Interviewer: The target is a winged helix-turn-helix transcriptional regulator from Corynebacterium: MKAFVDPDLSGGIITPSALTQGQLNSGSATRSFTAQNLLKEIADRWVVLILMSVADGGKRYGEIQAMVEGISQKVLSQRLATLTRLGMLTRTSHPETPPRVVYALTEMGESAVPSARALMNWVEEQAAQ

The starting nanobody, numbered sequentially, is: QVQLQESGGGLVQAGGSLRLSCAASGTKVFLYDMGWYRQAPGKQREWVAGIAYNGKTNYADFVKGRFTISRDNAKNTVFLQMNSLKPEDTAVYYCNREPTEYGTYPGPWGKGTQVTVSS

The predicted pose of the binder on its target:
Amino acid sequence: MKAFVDPDLSGGIITPSALTQGQLNSGSATRSFTAQNLLKEIADRWVVLILMSVADGGKRYGEIQAMVEGISQKVLSQRLATLTRLGMLTRTSHPETPPRVVYALTEMGESAVPSARALMNWVEEQAAQ
Amino acid sequence: QVQLQESGGGLVQAGGSLRLSCAASGTKVFLYDMGWYRQAPGKQREWVAGIAYNGKTNYADFVKGRFTISRDNAKNTVFLQMNSLKPEDTAVYYCNREPTEYGTYPGPWGKGTQVTVSS
Repeated sequence: MKAFVDPDLSGGIITPSALTQGQLNSGSATRSFTAQNLLKEIADRWVVLILMSVADGGKRYGEIQAMVEGISQKVLSQRLATLTRLGMLTRTSHPETPPRVVYALTEMGESAVPSARALMNWVEEQAAQ
Repeated sequence: QVQLQESGGGLVQAGGSLRLSCAASGTKVFLYDMGWYRQAPGKQREWVAGIAYNGKTNYADFVKGRFTISRDNAKNTVFLQMNSLKPEDTAVYYCNREPTEYGTYPGPWGKGTQVTVSS
């Protein structure tokens, strides 16, 4: 039985609610993490693939899952939640039936893409030799 | 291993249209800058169009306004829509990853797909 919650259906209910005020929306001033903690949270092939999957524009959950072959619903949901909490993605719920939820890069997330891309490309090129 | 399979070529009259496809396996096209290239008999392979990882497109001057590069990342496929074809567009068309600054190979070339434009 698949009991994993589809984030597309959770419509706008949970952000870190204490951090939704206007000044908290100014971005980097609200972030609280060390380099070690950030690295621990994002050092994983799925994070790299997810960031790359939205590099050309925001995507819905199912679109990301289709692009990142082999990722389970559980892992994708966990990684999207982590990246949203860290401020690397936005999660925007558009009022439709059912709600259309889109994940997109923040400025922080965009700044990470060149490094993630370089690492992935280098790794793939080493494996091809 | 990376494999690229081009298709959609054929014989067409001048002024006609073709849509080329490049199906990739062994890699994901959204991770790279992808390009279309062509090679006419007796000439060097030349770049035609590119689509960057972030979706930005660019084109060689000799095709601007006539060709459109696109991709479907879920299908792992890159496309080249060719309109207003001219006899000088006759060539074998290839797709590949565009070169990277860290000096590794773009990857193996596919067989290409022949485009022949009759006057």

Designer: All structures and outcomes here are computed predictions, and none is confirmed by experiment.

Interviewer: What does Y53N do in the binder's CDR2?

Designer: It is predicted to bind far worse, and no reliable pose emerges. The tyrosine lies against target M52, A55, V113 and R117. A small, polar asparagine probably cannot cover that largely nonpolar patch. The starting design remains the reference.

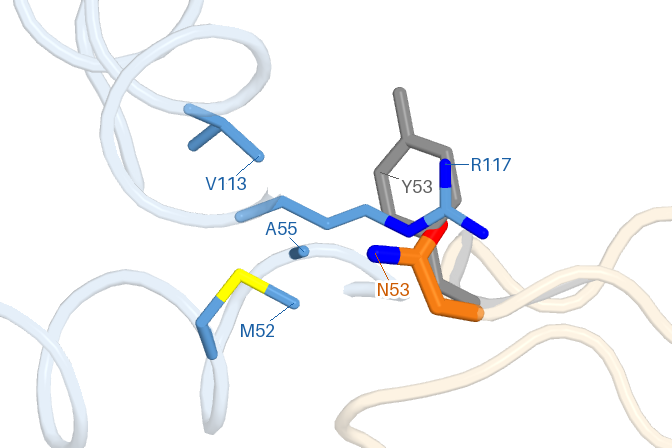
Y53N is overlaid on the earlier pose near target M52, A55, V113 and R117, with the old side chain gray, the new one orange and target residues blue. Dashes in these pictures mark polar contacts in a single prediction; some don't hold up in repeat predictions, and the text doesn't count them.

Interviewer: How about T27L+Y32W in CDR1?

Designer: Computed binding goes up sharply, and this mutant becomes the reference. Binder position 27 gives up its hydrogen bond to target E124, which leucine only grazes. The tryptophan keeps tyrosine's hydrogen bond to E124 and its contact with N121, and reaches target E125. Binder K28 moves its salt bridge from target E69 to E124 and adds a backbone hydrogen bond there. The loop seems better anchored on this helix, though neither edit can be credited alone.

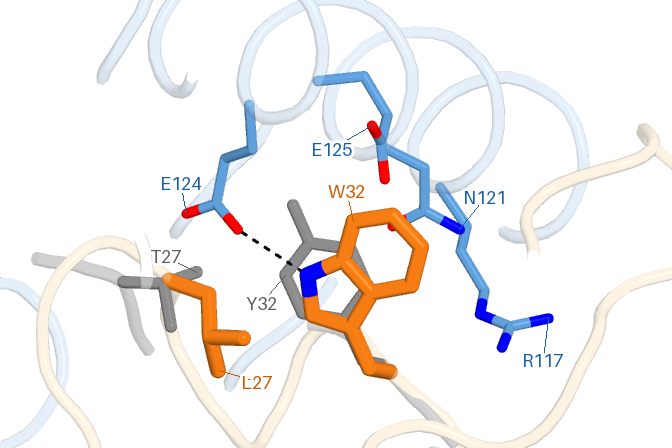
T27L+Y32W is shown with target R117, N121, E124 and E125.

Interviewer: And F30N+T104V, in CDR1 and CDR3?

Designer: This mutant ranks far lower, with no dependable placement. In the reference, binder F30 rests on target M52, S53 and M67, and binder T104 on target E125. Methionines suit an aromatic ring, so losing it is a plausible cause, but valine also removes a hydroxyl beside an acid.

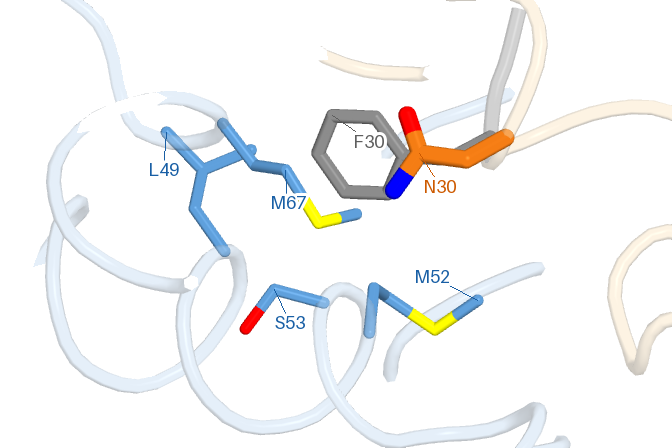
F30N is overlaid on the earlier pose near target L49, M52, S53 and M67.

Interviewer: What happens with larger rings in CDR1, F30W+L31F?

Designer: They are predicted to impair binding. The tryptophan keeps F30's partners. Binder L31 touches target M52, M120 and E124, whereas phenylalanine leaves E124 and reaches V48 and L49. The pose shifts, and binder K28 and W32 lose their bonds to E124, which may outweigh the added nonpolar contact.

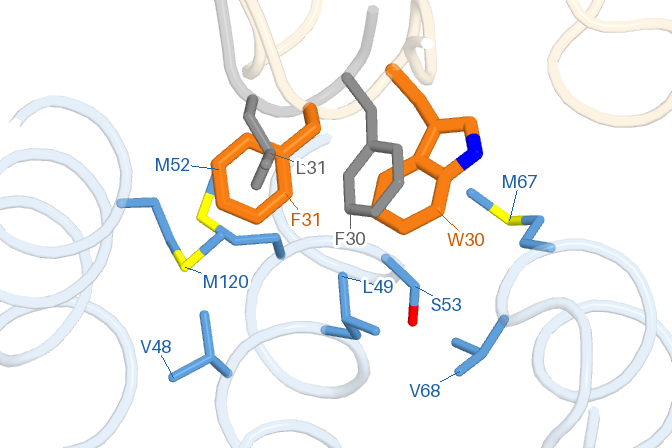
F30W+L31F is shown with target V48, L49, M52, S53, M67 and M120.

Interviewer: What about Y102Q in CDR3?

Designer: Computed binding goes down. The tyrosine leans on target A118, while glutamine finds no lasting partner in this mutant. The salt bridge from binder R97 to target E125 also disappears, suggesting that this version of the loop sits less securely.

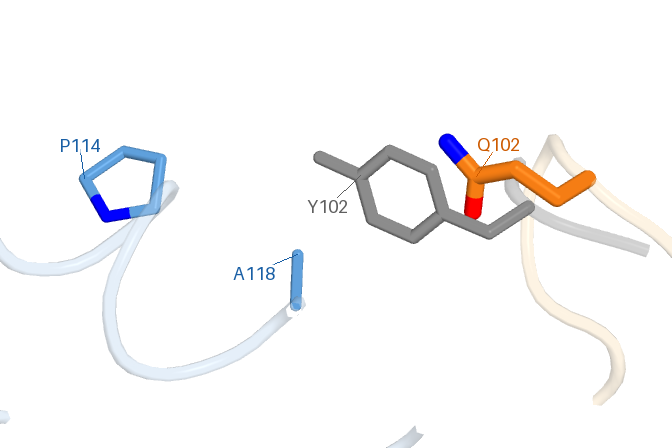
Y102Q is shown with target P114 and A118.

Interviewer: How does F30I+Y102K fare?

Designer: It is predicted to bind much worse. Isoleucine still touches target M52 and S53 but misses M67, and lysine loses the tyrosine's contact with target A118. The salt bridges from binder K28 to target E124 and from framework R71 to target D56 go too. Either edit could be responsible.

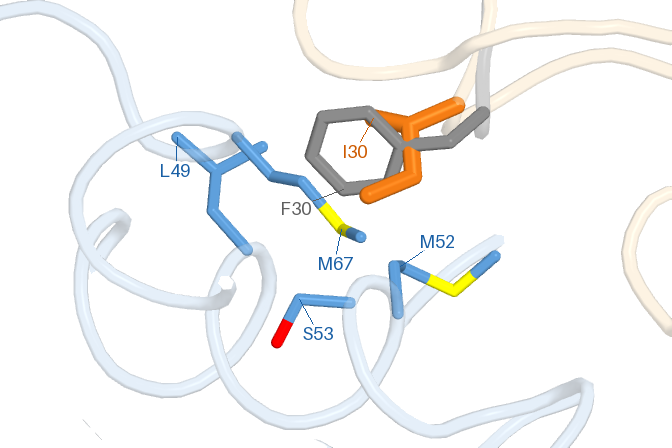
F30I is shown near target L49, M52, S53 and M67, with the old binder overlaid on the new pose.

Interviewer: And Y53H+N54Q in CDR2?

Designer: The pair ranks far lower and yields no trustworthy pose. Binder N54 only brushes target A55 and D56, whereas Y53 covers A55, V113 and R117. Since Y53N also impairs predicted binding, I suspect the smaller, more polar histidine is a poor substitute for tyrosine.

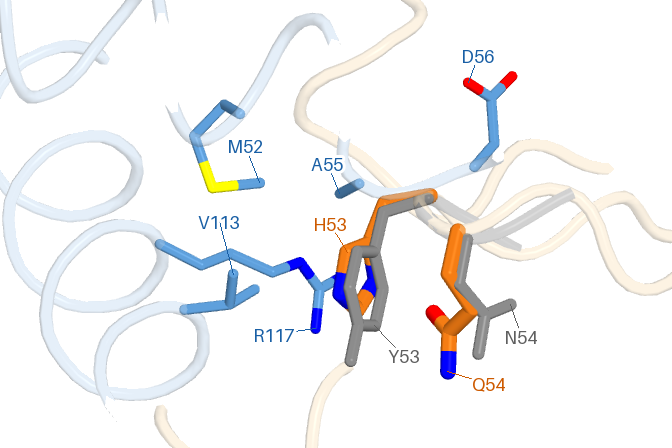
Y53H+N54Q is overlaid on the earlier pose near target M52, A55, D56, V113 and R117.

Interviewer: What does N54M do by itself?

Designer: Computed binding is essentially unchanged, so the reference stays. Like asparagine, methionine just skims target A55 and D56, although neighbouring binder Y53 picks up target M52. This edge position seems to offer a nonpolar chain little to bury.

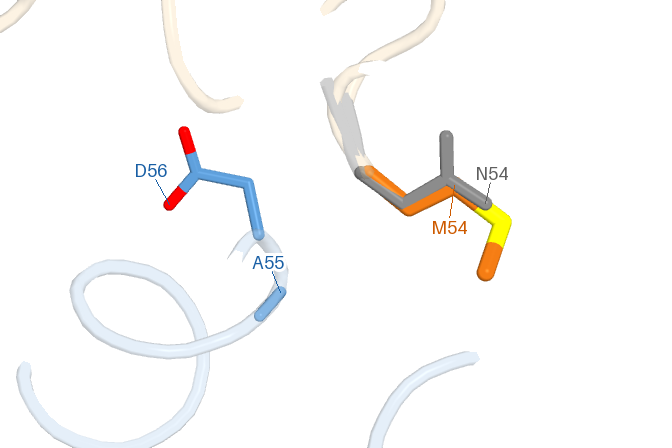
N54M is shown with target A55 and D56.

Interviewer: What about L27G+D33T+R97K, across CDR1 and CDR3?

Designer: Computed binding drops steeply, and the pose becomes uncertain. Binder D33 forms a salt bridge with target R117, and binder R97 with target E125. Threonine removes the charge of the first, lysine shortens the reach of the second, and glycine may loosen CDR1. Their effects cannot be separated.

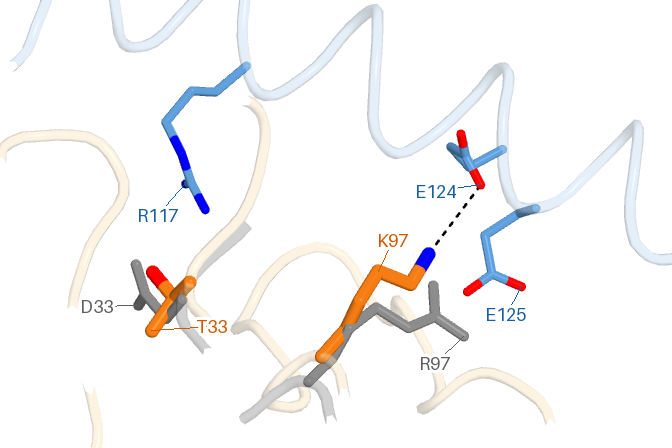
D33T and R97K are shown with target R117, E124 and E125.

Interviewer: And F30I+L31V+G55H, in CDR1 and CDR2?

Designer: This is predicted to bind far worse, without a convincing pose. Shorter, branched side chains at binder 30 and 31 may underfill the surface around target M52, M67 and M120. Histidine also adds bulk where binder G55 grazes target D56, so the cause is uncertain.

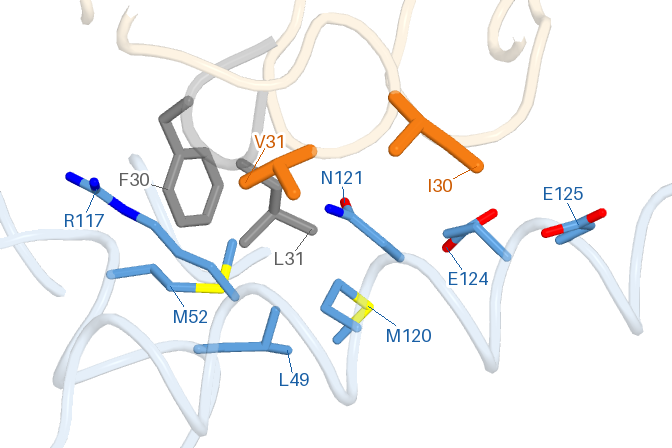
F30I and L31V are shown with target residues including L49, M52, R117 and M120.

Interviewer: What does T100Y do in CDR3?

Designer: It ranks much lower, and the binder has no reliable placement. Binder T100 makes no persistent target contact, so lost contacts do not explain this. A large ring might crowd the interface or reshape the loop.

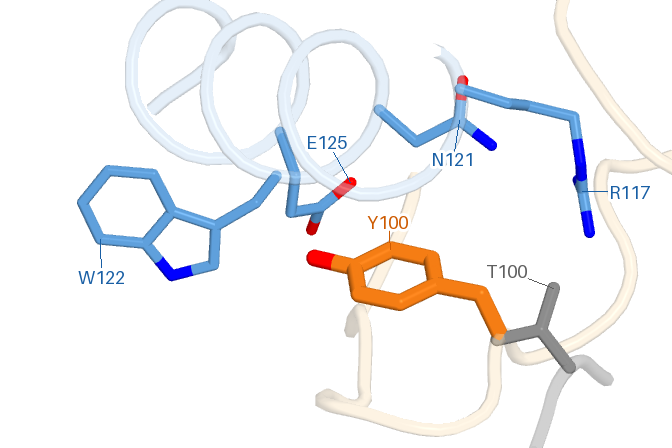
T100Y is shown with target R117, N121, W122 and E125.

Interviewer: How about L31W alone?

Designer: It is predicted to impair binding. Tryptophan keeps leucine's contacts with target M52 and M120, extends to V48 and L49, and hydrogen-bonds to N121. Yet binder K28 and W32 lose their bonds to target E124, just as with F30W+L31F. I infer that a bulky residue here disturbs that anchor.

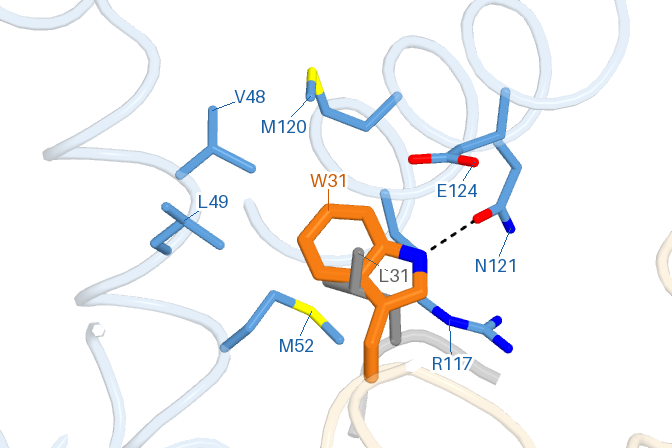
L31W is shown with target V48, L49, M52, R117, M120, N121 and E124.

Interviewer: And G55R+T100Q, in CDR2 and CDR3?

Designer: Computed binding goes down a long way. Arginine forms a salt bridge with target D56, which glycine only grazes, and glutamine lightly touches target R117 and N121. However, binder R97 loses its bridge to target E125, and framework A74 leaves target A66. The new charge pair apparently fails to compensate, and either edit may be at fault.

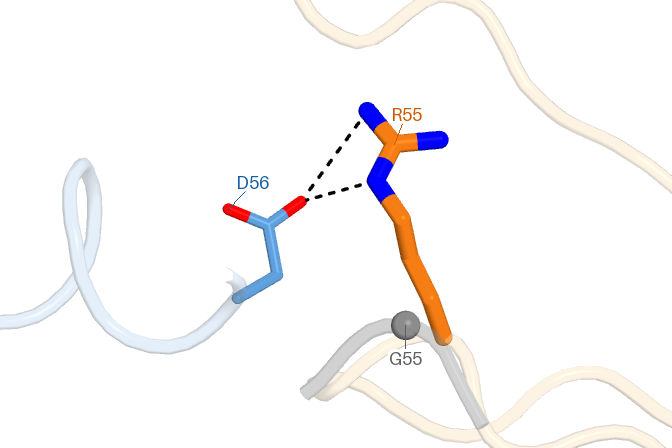
G55R is shown with target D56.

Interviewer: What happens with N54H+Y102Q+G103A?

Designer: The mutant is predicted to bind better and becomes the reference. Binder A103 rests against target E125, where glycine has no stable contact, and binder Y53 regains target M52. Histidine, like asparagine, skims target A55 and D56, and glutamine has a fainter contact with target A118 than tyrosine does. Y102Q alone ranks lower, so its companions evidently matter. Alanine may steady CDR3, but nothing isolates it.

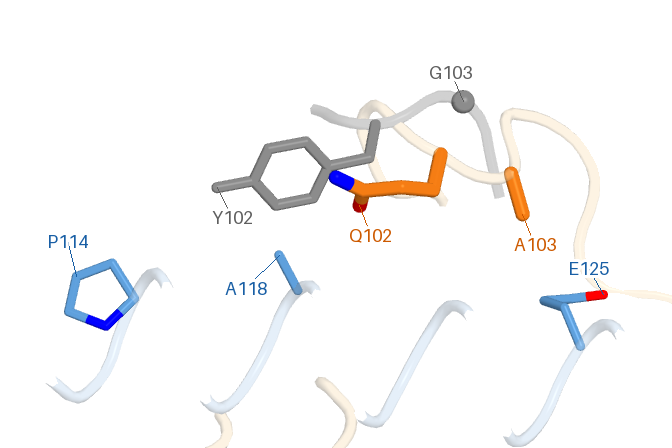
Y102Q and G103A are shown with target P114, A118 and E125.

Interviewer: What about L31V+D33Q in CDR1?

Designer: It ranks far lower, with no credible pose. Valine has less reach than leucine toward target M52 and M120, and neutral glutamine cannot keep aspartate's salt bridge to target R117. Either loss could account for it.

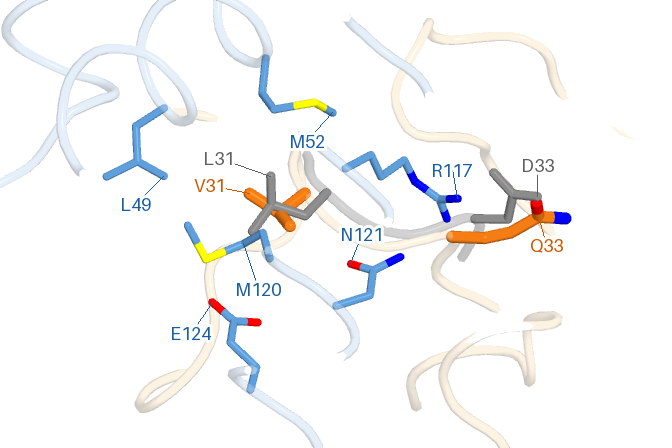
L31V+D33Q is shown with target residues including M52, R117 and M120.

Interviewer: And Y105G in CDR3?

Designer: It is predicted to improve binding, making this the reference. Neither tyrosine nor glycine holds a contact with the target, but binder Q102 now settles against target W122. The effect is probably indirect, with glycine letting the loop adopt a better-fitting shape.

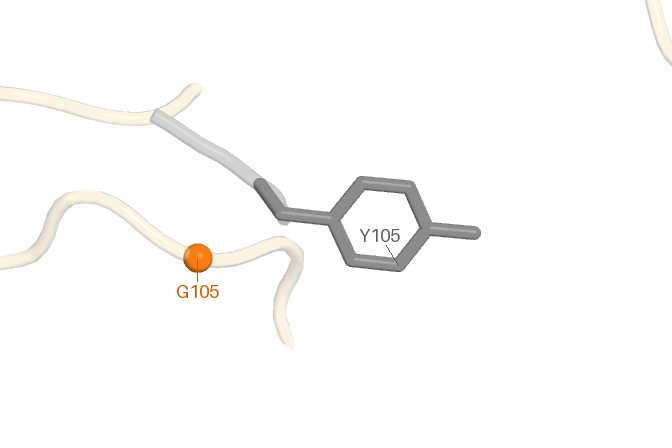
Y105G is shown, with no target residue close enough to be drawn.

Interviewer: How does L31F+H54N+Q102Y fare?

Designer: Computed binding falls sharply. Binder Y102 touches only target A118, whereas Q102 also reaches N121 and W122. Position 54 stays peripheral. Phenylalanine gains target L49 but loses leucine's backbone hydrogen bond to N121, and binder K28 trades target E124 for E69. That echoes the other rings at position 31, though the reversions may contribute.

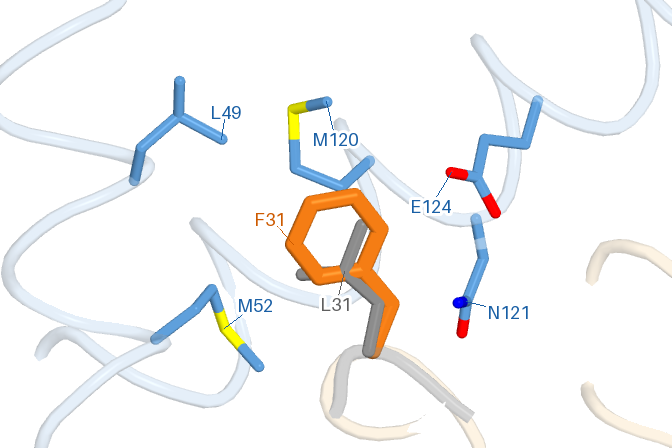
L31F is shown with target L49, M52, M120, N121 and E124.

Interviewer: Which design ranks highest overall?

Designer: The one carrying T27L+Y32W+N54H+Y102Q+G103A+Y105G, which is predicted to bind far better than the start, with a confidently modelled interface.

Its sequence is: QVQLQESGGGLVQAGGSLRLSCAASGLKVFLWDMGWYRQAPGKQREWVAGIAYHGKTNYADFVKGRFTISRDNAKNTVFLQMNSLKPEDTAVYYCNREPTEQATGPGPWGKGTQVTVSS

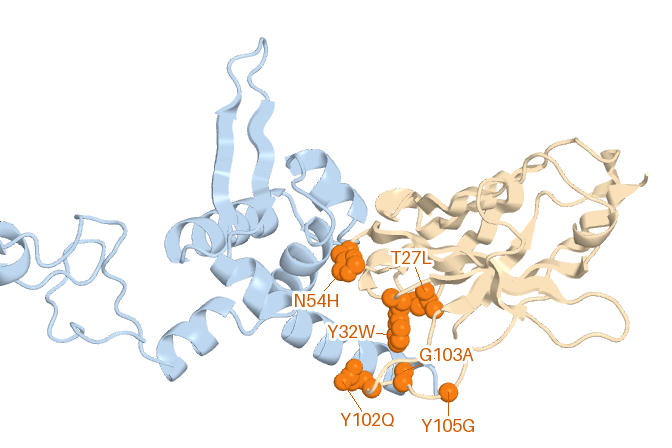
The whole final complex has the target in pale blue, the binder in pale orange and the changed side chains as orange spheres.

Interviewer: What does this target want from a binder?

Designer: The predictions favor nonpolar side chains of the right size over its methionine-rich helical surface. That means phenylalanine at binder 30 against target M52 and M67, leucine at 31 against M52 and M120, and tyrosine at 53 across M52, A55, V113 and R117.

Around that core they favor complementary charges: binder K28 with target E124, D33 with target R117, R71 with target D56, and R97 with target E125. Binder W32 adds a hydrogen bond to E124, and framework N73 and A74 rest on target M67 and A66. In CDR3, Q102 and A103 together with glycine at 105 fit along target A118, N121, W122 and E125.

They disfavor smaller polar residues at binder 53, aromatic bulk at 31 and tyrosine at 100. Mutants that shrink 30 or 31 or neutralize 33 also rank lower, though always alongside other edits. Above all, they suggest avoiding new contacts that come at the cost of the bonds to target E124 and E125.